# Tuning a nanobody against ribonuclease P protein component 2

The target, from an unclassified Thermoplasmata archaeon: MLVIIKEGRRRRYIGFEVKPLKDVCFTKKQIIEEIQKKCPLIFEKDCKEADIYLIKYNDEKGIVRCKHTDKETTIKLLKSINKISNKKVTIETLGTSGTIKSLVRKHIKK

The starting nanobody: QVQLVESGGGLVQAEGSLRLSCLVSGDIDNNHLIGWYRQAPGKQREFVARIIADTNIKYADSVRGRFTISKDNSKKTLYLQMGSLQPEDTAVYYCRLVYYRTYWGQGTQVTVSS

Predicted structure:
Amino acid sequence: MLVIIKEGRRRRYIGFEVKPLKDVCFTKKQIIEEIQKKCPLIFEKDCKEADIYLIKYNDEKGIVRCKHTDKETTIKLLKSINKISNKKVTIETLGTSGTIKSLVRKHIKK
Amino acid sequence: QVQLVESGGGLVQAEGSLRLSCLVSGDIDNNHLIGWYRQAPGKQREFVARIIADTNIKYADSVRGRFTISKDNSKKTLYLQMGSLQPEDTAVYYCRLVYYRTYWGQGTQVTVSS
Repeated sequence: MLVIIKEGRRRRYIGFEVKPLKDVCFTKKQIIEEIQKKCPLIFEKDCKEADIYLIKYNDEKGIVRCKHTDKETTIKLLKSINKISNKKVTIETLGTSGTIKSLVRKHIKK
Repeated sequence: QVQLVESGGGLVQAEGSLRLSCLVSGDIDNNHLIGWYRQAPGKQREFVARIIADTNIKYADSVRGRFTISKDNSKKTLYLQMGSLQPEDTAVYYCRLVYYRTYWGQGTQVTVSS
């Protein structure tokens, strides 16, 4: 009897920080919209089809979920964002993890 | 809301040419992917060609050199110029646009007779 293990639903979580050039705050909705603009360009799919989701955004830090096989491509997507609501930003990744709990402990709360 | 309407399909003899059009309606900016897929009877829908952000063009290997994708932003129209058509190019051709969502046209039939 052959047991087939499917890996297509395994997820990866990527922490990131938004560094605006000016002292400005963004809403979660504004971050979502910029990510959604990049999915067609990076994945050739909309974000829903690519399974790209913004889980959290608070205090200029956020967490994106992706398929584990798309970790590097999703980092590329995040780093390609240089504007949010027409204001210049730089996005830095903080680390990745298979769980949100581990990501927050290791890479966000430090 | 975005809608896509294909036109220009028809019956053509082998080695002939056709030009397909896809009229895009709705409010979209340049941050999109738009292209062509086709589905022959009994086969899965397959990629033909696409443009990303007006600059990045890709073709399927089976059509490279014979088909040319282009767009006219003032007319909101995507084109597929098909040359050196062969019977295996017979399919329903679909326009696809990826923006915040993915949109498909209803398709236009291309039939290539020998």

The target site combines helical residues (Glu33, Gln36, Lys37, Lys38, Pro40, Leu41 and Glu49) with a loop (Glu44, Lys45 and Asp46). The nanobody meets it through all three binding loops: CDR1 around position 31, CDR2 around 50 and CDR3 around 100. Numbering is sequential along each chain and follows no antibody scheme.

Every structure here, and every gain, loss or tie in binding, is a computational estimate rather than a measurement. Each mutant is compared with the parent sequence, the best nanobody so far, and its changes are kept only if it improves on that parent.

## His32→Tyr, Val98→His and Tyr100→Glu

His32 grazes target Pro40 and Leu41, Val98 rests on target Pro40, Lys45 and Asp46, and Tyr100 lies against target Gln36 and Lys37. By prediction, this mutant may well bind far less tightly than the parent sequence. No reliable pose emerges, and no single change can be blamed.

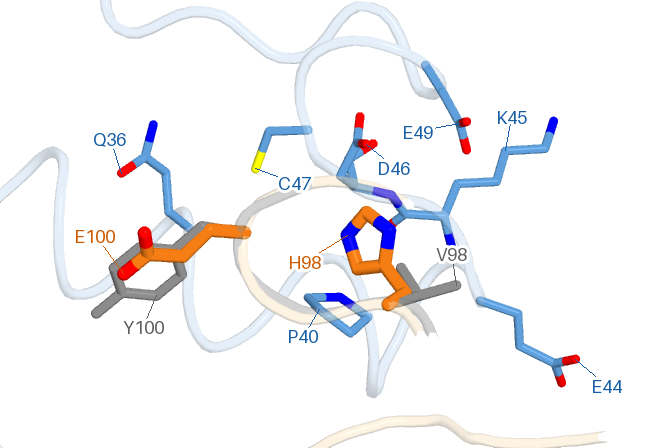
Val98→His and Tyr100→Glu, overlaid on the parent pose near target Gln36, Pro40 and Asp46, with old side chains gray, new ones orange and target residues blue. Only one of the repeated predictions is pictured each time, with dashes for its possible hydrogen bonds; the text follows the consensus of the predictions, so the two can differ.

## His32→Tyr

His32, at the fringe of target Pro40 and Leu41, now changes alone. It seems from the model that this mutant binds about as strongly as its parent. Tyr32 finds no lasting contact, and binder Asn31 leaves target Leu41. Position 32 is probably peripheral.

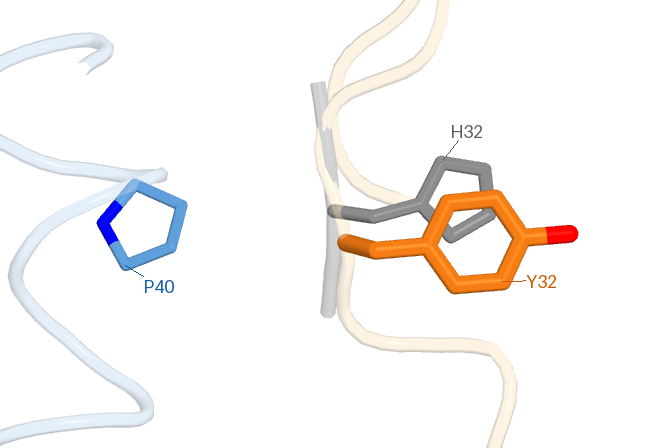
His32→Tyr beside target Pro40.

## Ile52→Thr, Tyr99→Val and Tyr100→Gly

Ile52 covers target Leu41 and Glu44, Tyr99 brushes target Pro40 and Asp46, and Tyr100 meets target Gln36 and Lys37. Predicted affinity is severely compromised. The nanobody has no dependable placement, perhaps because the smaller side chains together surrender too much packing surface.

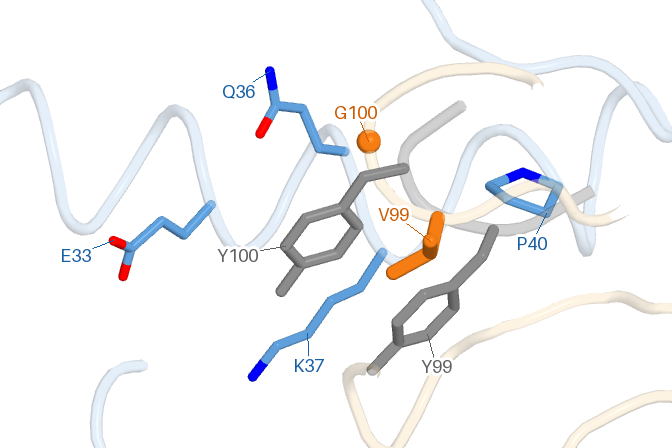
Tyr100→Gly and Tyr99→Val near target Gln36, Lys37 and Pro40.

## Val98→Tyr

Val98 sits among target Pro40, Lys45 and Asp46. After the change, computed affinity is much lower. No convincing complex forms, suggesting that the space is too tight for an aromatic ring.

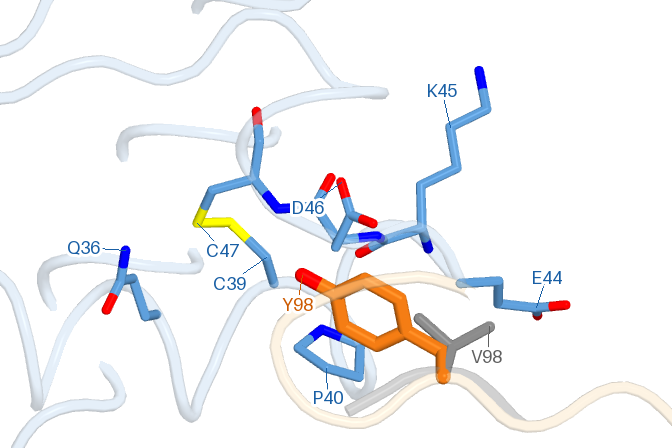
Val98→Tyr, overlaid on the parent pose near target Pro40, Lys45 and Asp46.

## Tyr100→Asn

Tyr100 lies along target Gln36 and Lys37. Taken alone, this change may well loosen binding, according to the model. Asn100 only skims target Asp46; a short amide probably cannot cover the helix as a ring does.

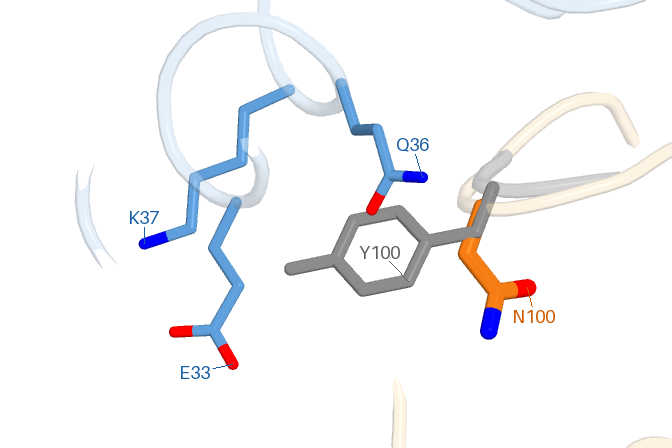
Tyr100→Asn near target Glu33, Gln36 and Lys37.

## Tyr99→Phe

Tyr99 makes glancing contact with target Pro40 and Asp46. The modelled mutant seems to bind about as strongly as the parent sequence. Phe99 brushes the same residues and target Gln36, so the hydroxyl appears dispensable.

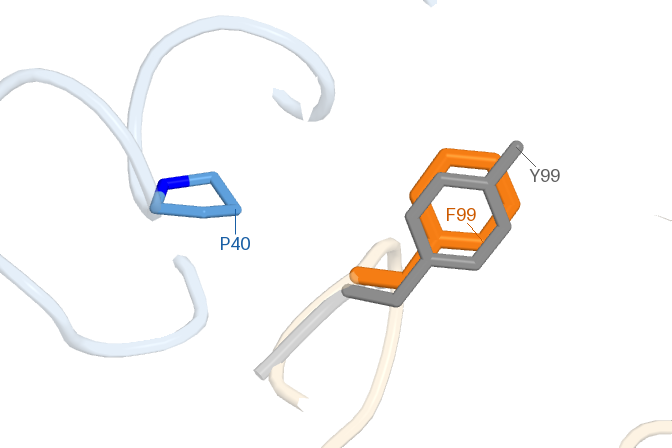
Tyr99→Phe beside target Pro40.

## Tyr100→Phe

This change removes the hydroxyl from the ring resting on target Gln36 and Lys37. Predicted affinity is improved, and Phe100 enters the parent sequence. The ring keeps both contacts, while binder Asn31 gains one with target Lys37. The ring probably does the useful packing, and a hydroxyl may only add the cost of shedding water.

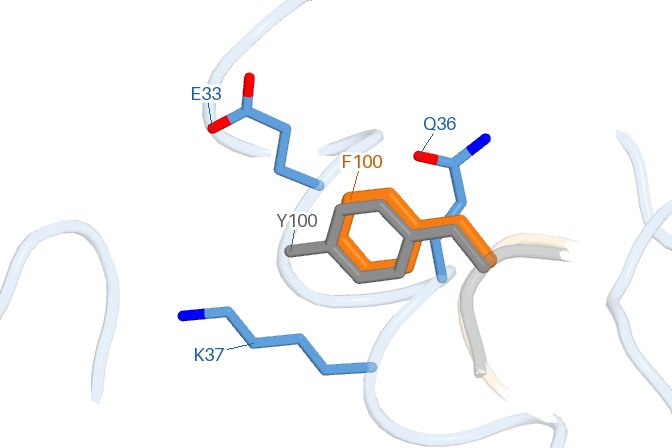
Tyr100→Phe near target Glu33, Gln36 and Lys37.

## Asn31→Trp

Asn31 now leans on target Lys37 and Leu41. After the change, expected affinity is far lower. Trp31 holds no stable contact, although binder His32 settles on target Pro40. The bulky indole apparently cannot use the spot that asparagine occupies.

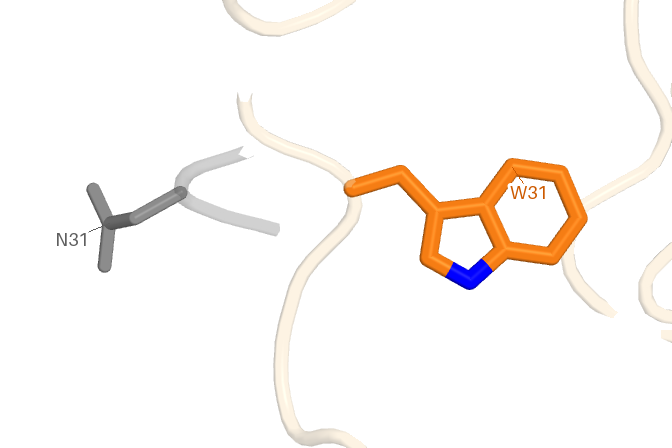
Asn31→Trp, with the parent overlaid on the mutant's pose.

## Leu33→Ile, Arg96→Phe and Thr102→Ile

Leu33 touches target Glu44, and Thr102 hydrogen-bonds to target Asp46 and Glu49. Arg96, which starts with a hydrogen bond to the target's Glu44 backbone and a salt bridge to its Glu49, now only grazes them. By prediction, the mutant may well bind much less tightly than its parent. Its pose is uncertain, plausibly because nonpolar groups replace hydrogen-bond donors beside an acidic patch.

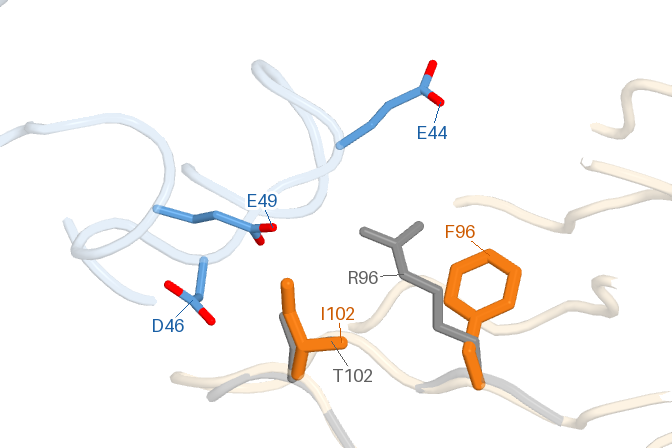
Thr102→Ile and Arg96→Phe, overlaid on the parent pose near target Glu44, Asp46 and Glu49.

## Asn31→Met

A flexible nonpolar chain replaces the amide against target Lys37 and Leu41. It seems from the model that binding is far weaker. Met31 has no steady partner. Binder Leu33 and Phe100 gain target Pro40 and Glu33 respectively, while binder Val98 loses target Lys45. Together with tryptophan, this suggests that position 31 disfavors large hydrophobic residues.

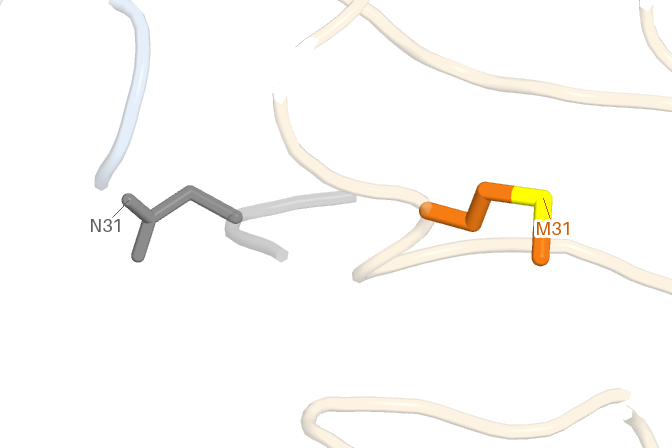
Asn31→Met, with the parent overlaid on the mutant's pose.

## Arg50→Gly, Ile52→Pro and Arg96→Leu

Arg50 forms a salt bridge with target Glu44, Ile52 covers target Leu41 and Glu44, and Arg96 skims target Glu44 and Glu49. Computed affinity is heavily compromised. No trustworthy pose remains; losing positive charge opposite the glutamates is one possible cause.

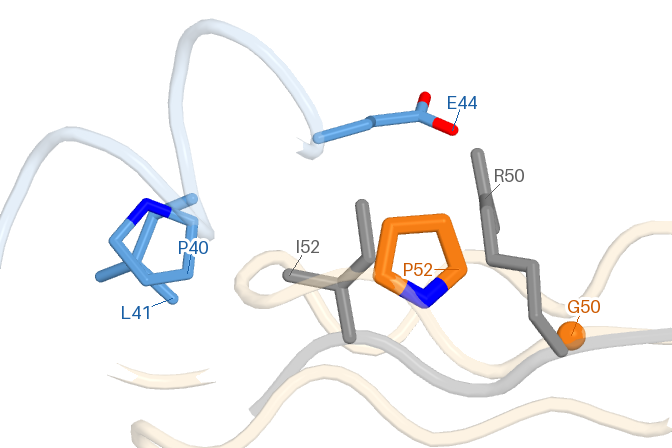
Ile52→Pro and Arg50→Gly, overlaid on the parent pose near target Leu41 and Glu44.

## His32→Tyr, Leu33→Val and Val98→Leu

His32 grazes target Pro40 and Leu41, Leu33 meets target Glu44, and Val98 rests on target Pro40, Lys45 and Asp46. After these changes, predicted affinity is higher, and all three join the parent sequence.

Tyr32 brushes target Leu41, Val33 sits on target Pro40, and Leu98 fits against target Pro40, Glu44 and Lys45. Binder Phe100 reaches target Glu33, while binder Thr102 loses its bond to target Glu49. Closer packing around the proline may explain the gain, though this mutant cannot apportion the credit.

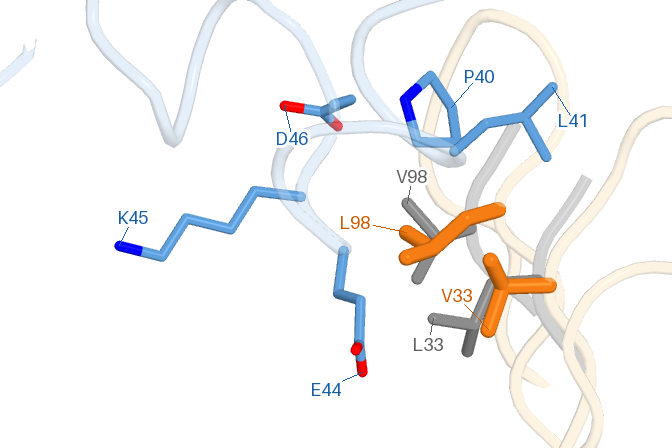
Val98→Leu and Leu33→Val near target Pro40, Glu44 and Lys45.

## Asp29→Gln, Leu98→Arg and Thr102→Tyr

Asp29 now forms a salt bridge with target Lys37, Leu98 contacts target Pro40, Glu44 and Lys45, and Thr102 hydrogen-bonds to target Asp46. In the model, this mutant may well bind far less tightly than its parent. It finds no settled pose, perhaps because charge pairing, packing and hydrogen bonding are disturbed together.

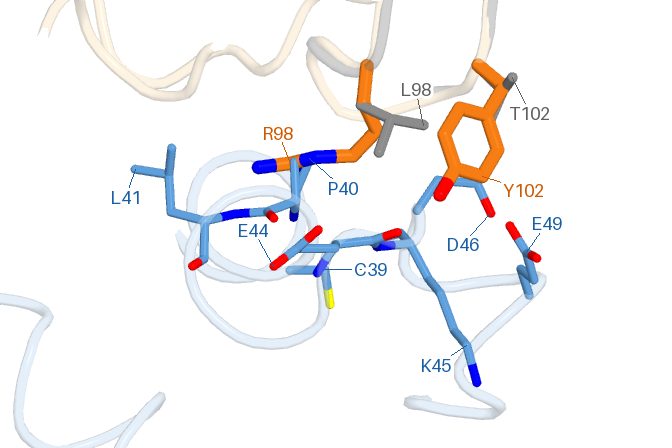
Leu98→Arg and Thr102→Tyr, overlaid on the parent pose near target Pro40, Asp46 and Glu49.

## Arg50→Gln, Ile52→Ala and Tyr99→Asn

Arg50 pairs with target Glu44, Ile52 lies against that same glutamate, and Tyr99 skims target Pro40. Computed binding seems much weaker than the parent's. The complex cannot be placed reliably, possibly because target Glu44 loses both its charged partner and a packing neighbor.

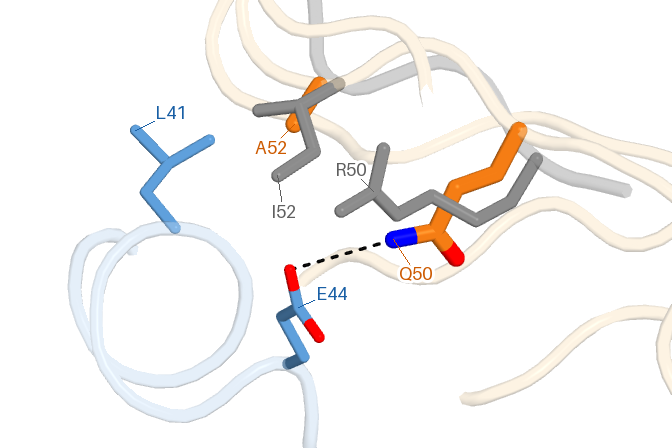
Arg50→Gln and Ile52→Ala near target Leu41 and Glu44.

## Asn31→Glu

Asn31 still rests on target Lys37 and Leu41. Expected affinity is improved, and Glu31 is carried forward. It lies against target Lys37 alone. A negative charge probably suits the neighborhood of target Lys37 and Lys38, although no salt bridge from Glu31 appears.

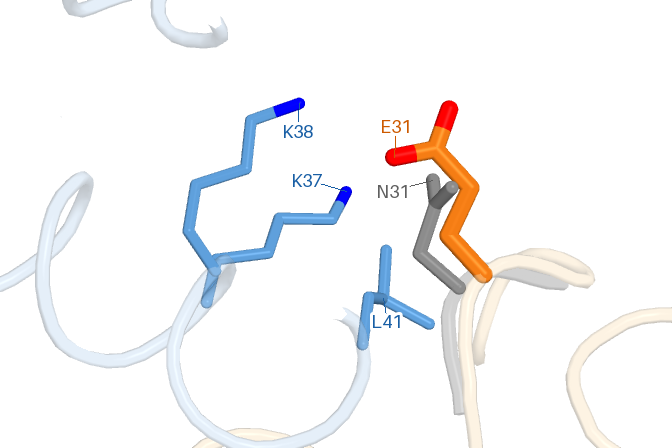
Asn31→Glu near target Lys37, Lys38 and Leu41.

## Arg50→Ile, Ile52→Val and Leu98→Glu

All three old residues contact target Glu44, with Leu98 also meeting target Pro40 and Lys45. After the changes, modelled affinity is far lower. No clear pose survives. Removing the arginine's salt bridge and placing a carboxylate beside the acidic loop could both contribute.

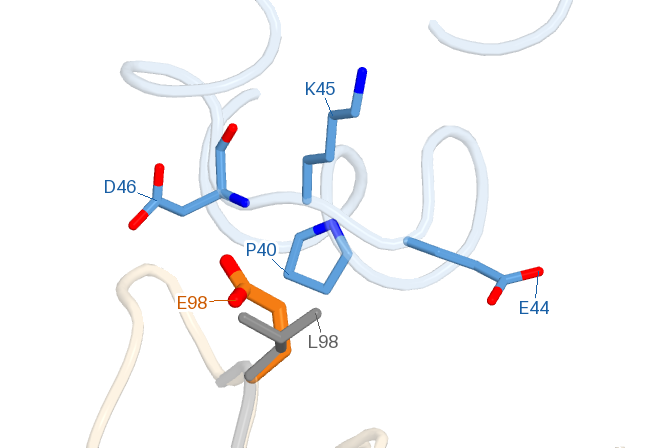
Leu98→Glu, overlaid on the parent pose near target Pro40, Glu44 and Asp46.

## Thr102→Arg

Thr102 hydrogen-bonds to target Asp46 through both backbone and side chain. Taken alone, this change may well weaken predicted binding greatly. Arg102 forms a salt bridge with target Glu49, but the pose shifts and binder Leu98 loses target Lys45. The new ion pair apparently cannot replace threonine's short-range bonds.

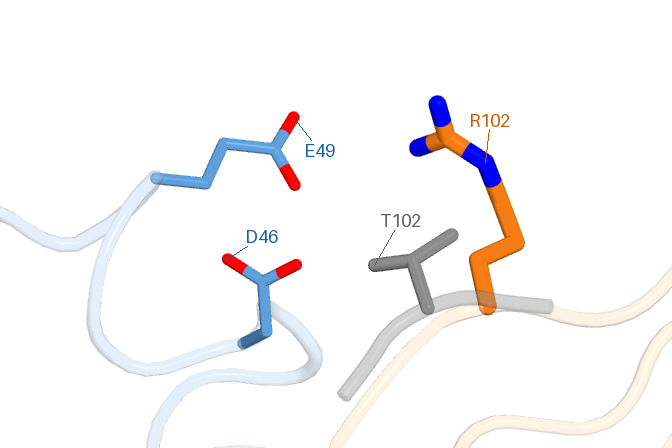
Thr102→Arg near target Asp46 and Glu49.

## Phe100→Ser

Phe100 spans target Glu33, Gln36 and Lys37. It seems that the modelled mutant binds far less strongly than the parent sequence. Ser100 merely grazes target Gln36 and Asp46. Binder Tyr99 moves onto target Lys37, which loses its salt bridge to binder Asp29. Again, a small polar residue appears unable to replace the ring.

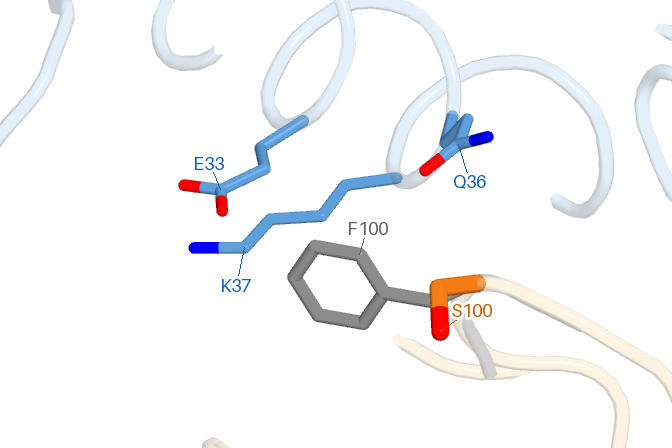
Phe100→Ser near target Glu33, Gln36 and Lys37.

## Leu98→Val

Leu98, against target Pro40, Glu44 and Lys45, reverts to the starting residue. Predicted affinity is badly compromised. Val98 again touches target Pro40, Lys45 and Asp46. Binder Ile52, Arg96 and Thr102 regain contacts with target Leu41, Glu44 and Glu49 respectively, but binder Asp29 loses its salt bridge. The reversion isolates leucine's value in this background; its longer reach probably fills the space better.

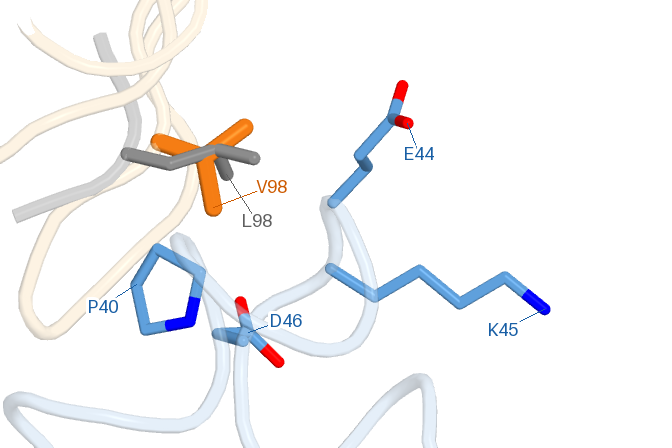
Leu98→Val near target Pro40, Glu44, Lys45 and Asp46.

## Asn31→Glu, His32→Tyr, Leu33→Val, Val98→Leu and Tyr100→Phe together

The best design carries these five changes. Its interface is modelled with confidence, and it is predicted to bind far better than the starting nanobody.

Its sequence: QVQLVESGGGLVQAEGSLRLSCLVSGDIDNEYVIGWYRQAPGKQREFVARIIADTNIKYADSVRGRFTISKDNSKKTLYLQMGSLQPEDTAVYYCRLLYFRTYWGQGTQVTVSS

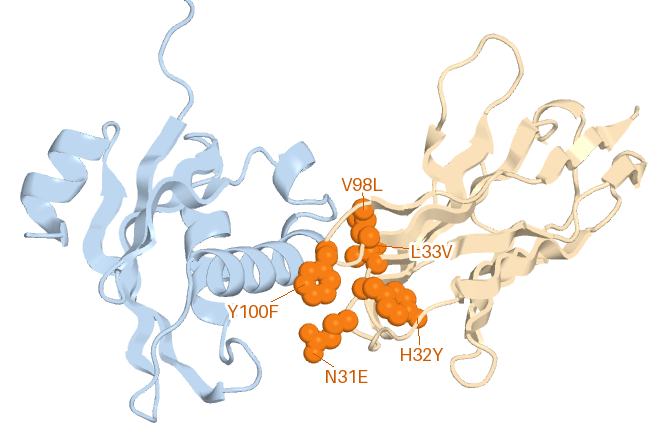
The final complex, with the target pale blue, the nanobody pale orange and the changed side chains as orange spheres.

Along the target helix, the predictions favor an aromatic ring at binder position 100, preferably phenylalanine, and acidic residues at 29 and 31 facing target Lys37. Around target Pro40 they favor aliphatic packing, with leucine at binder position 98; Val33 accompanies it but is never tested alone. At the target loop, they favor keeping binder Thr102 bonded to target Asp46 and, on the evidence of combined changes only, binder Arg50 and Ile52 against target Glu44.

Binder positions 32 and 99 appear to tolerate the aromatic swaps tried. The predictions argue against large hydrophobic residues at 31, small polar ones at 100, arginine at 102, and valine, tyrosine or possibly a charged side chain at 98.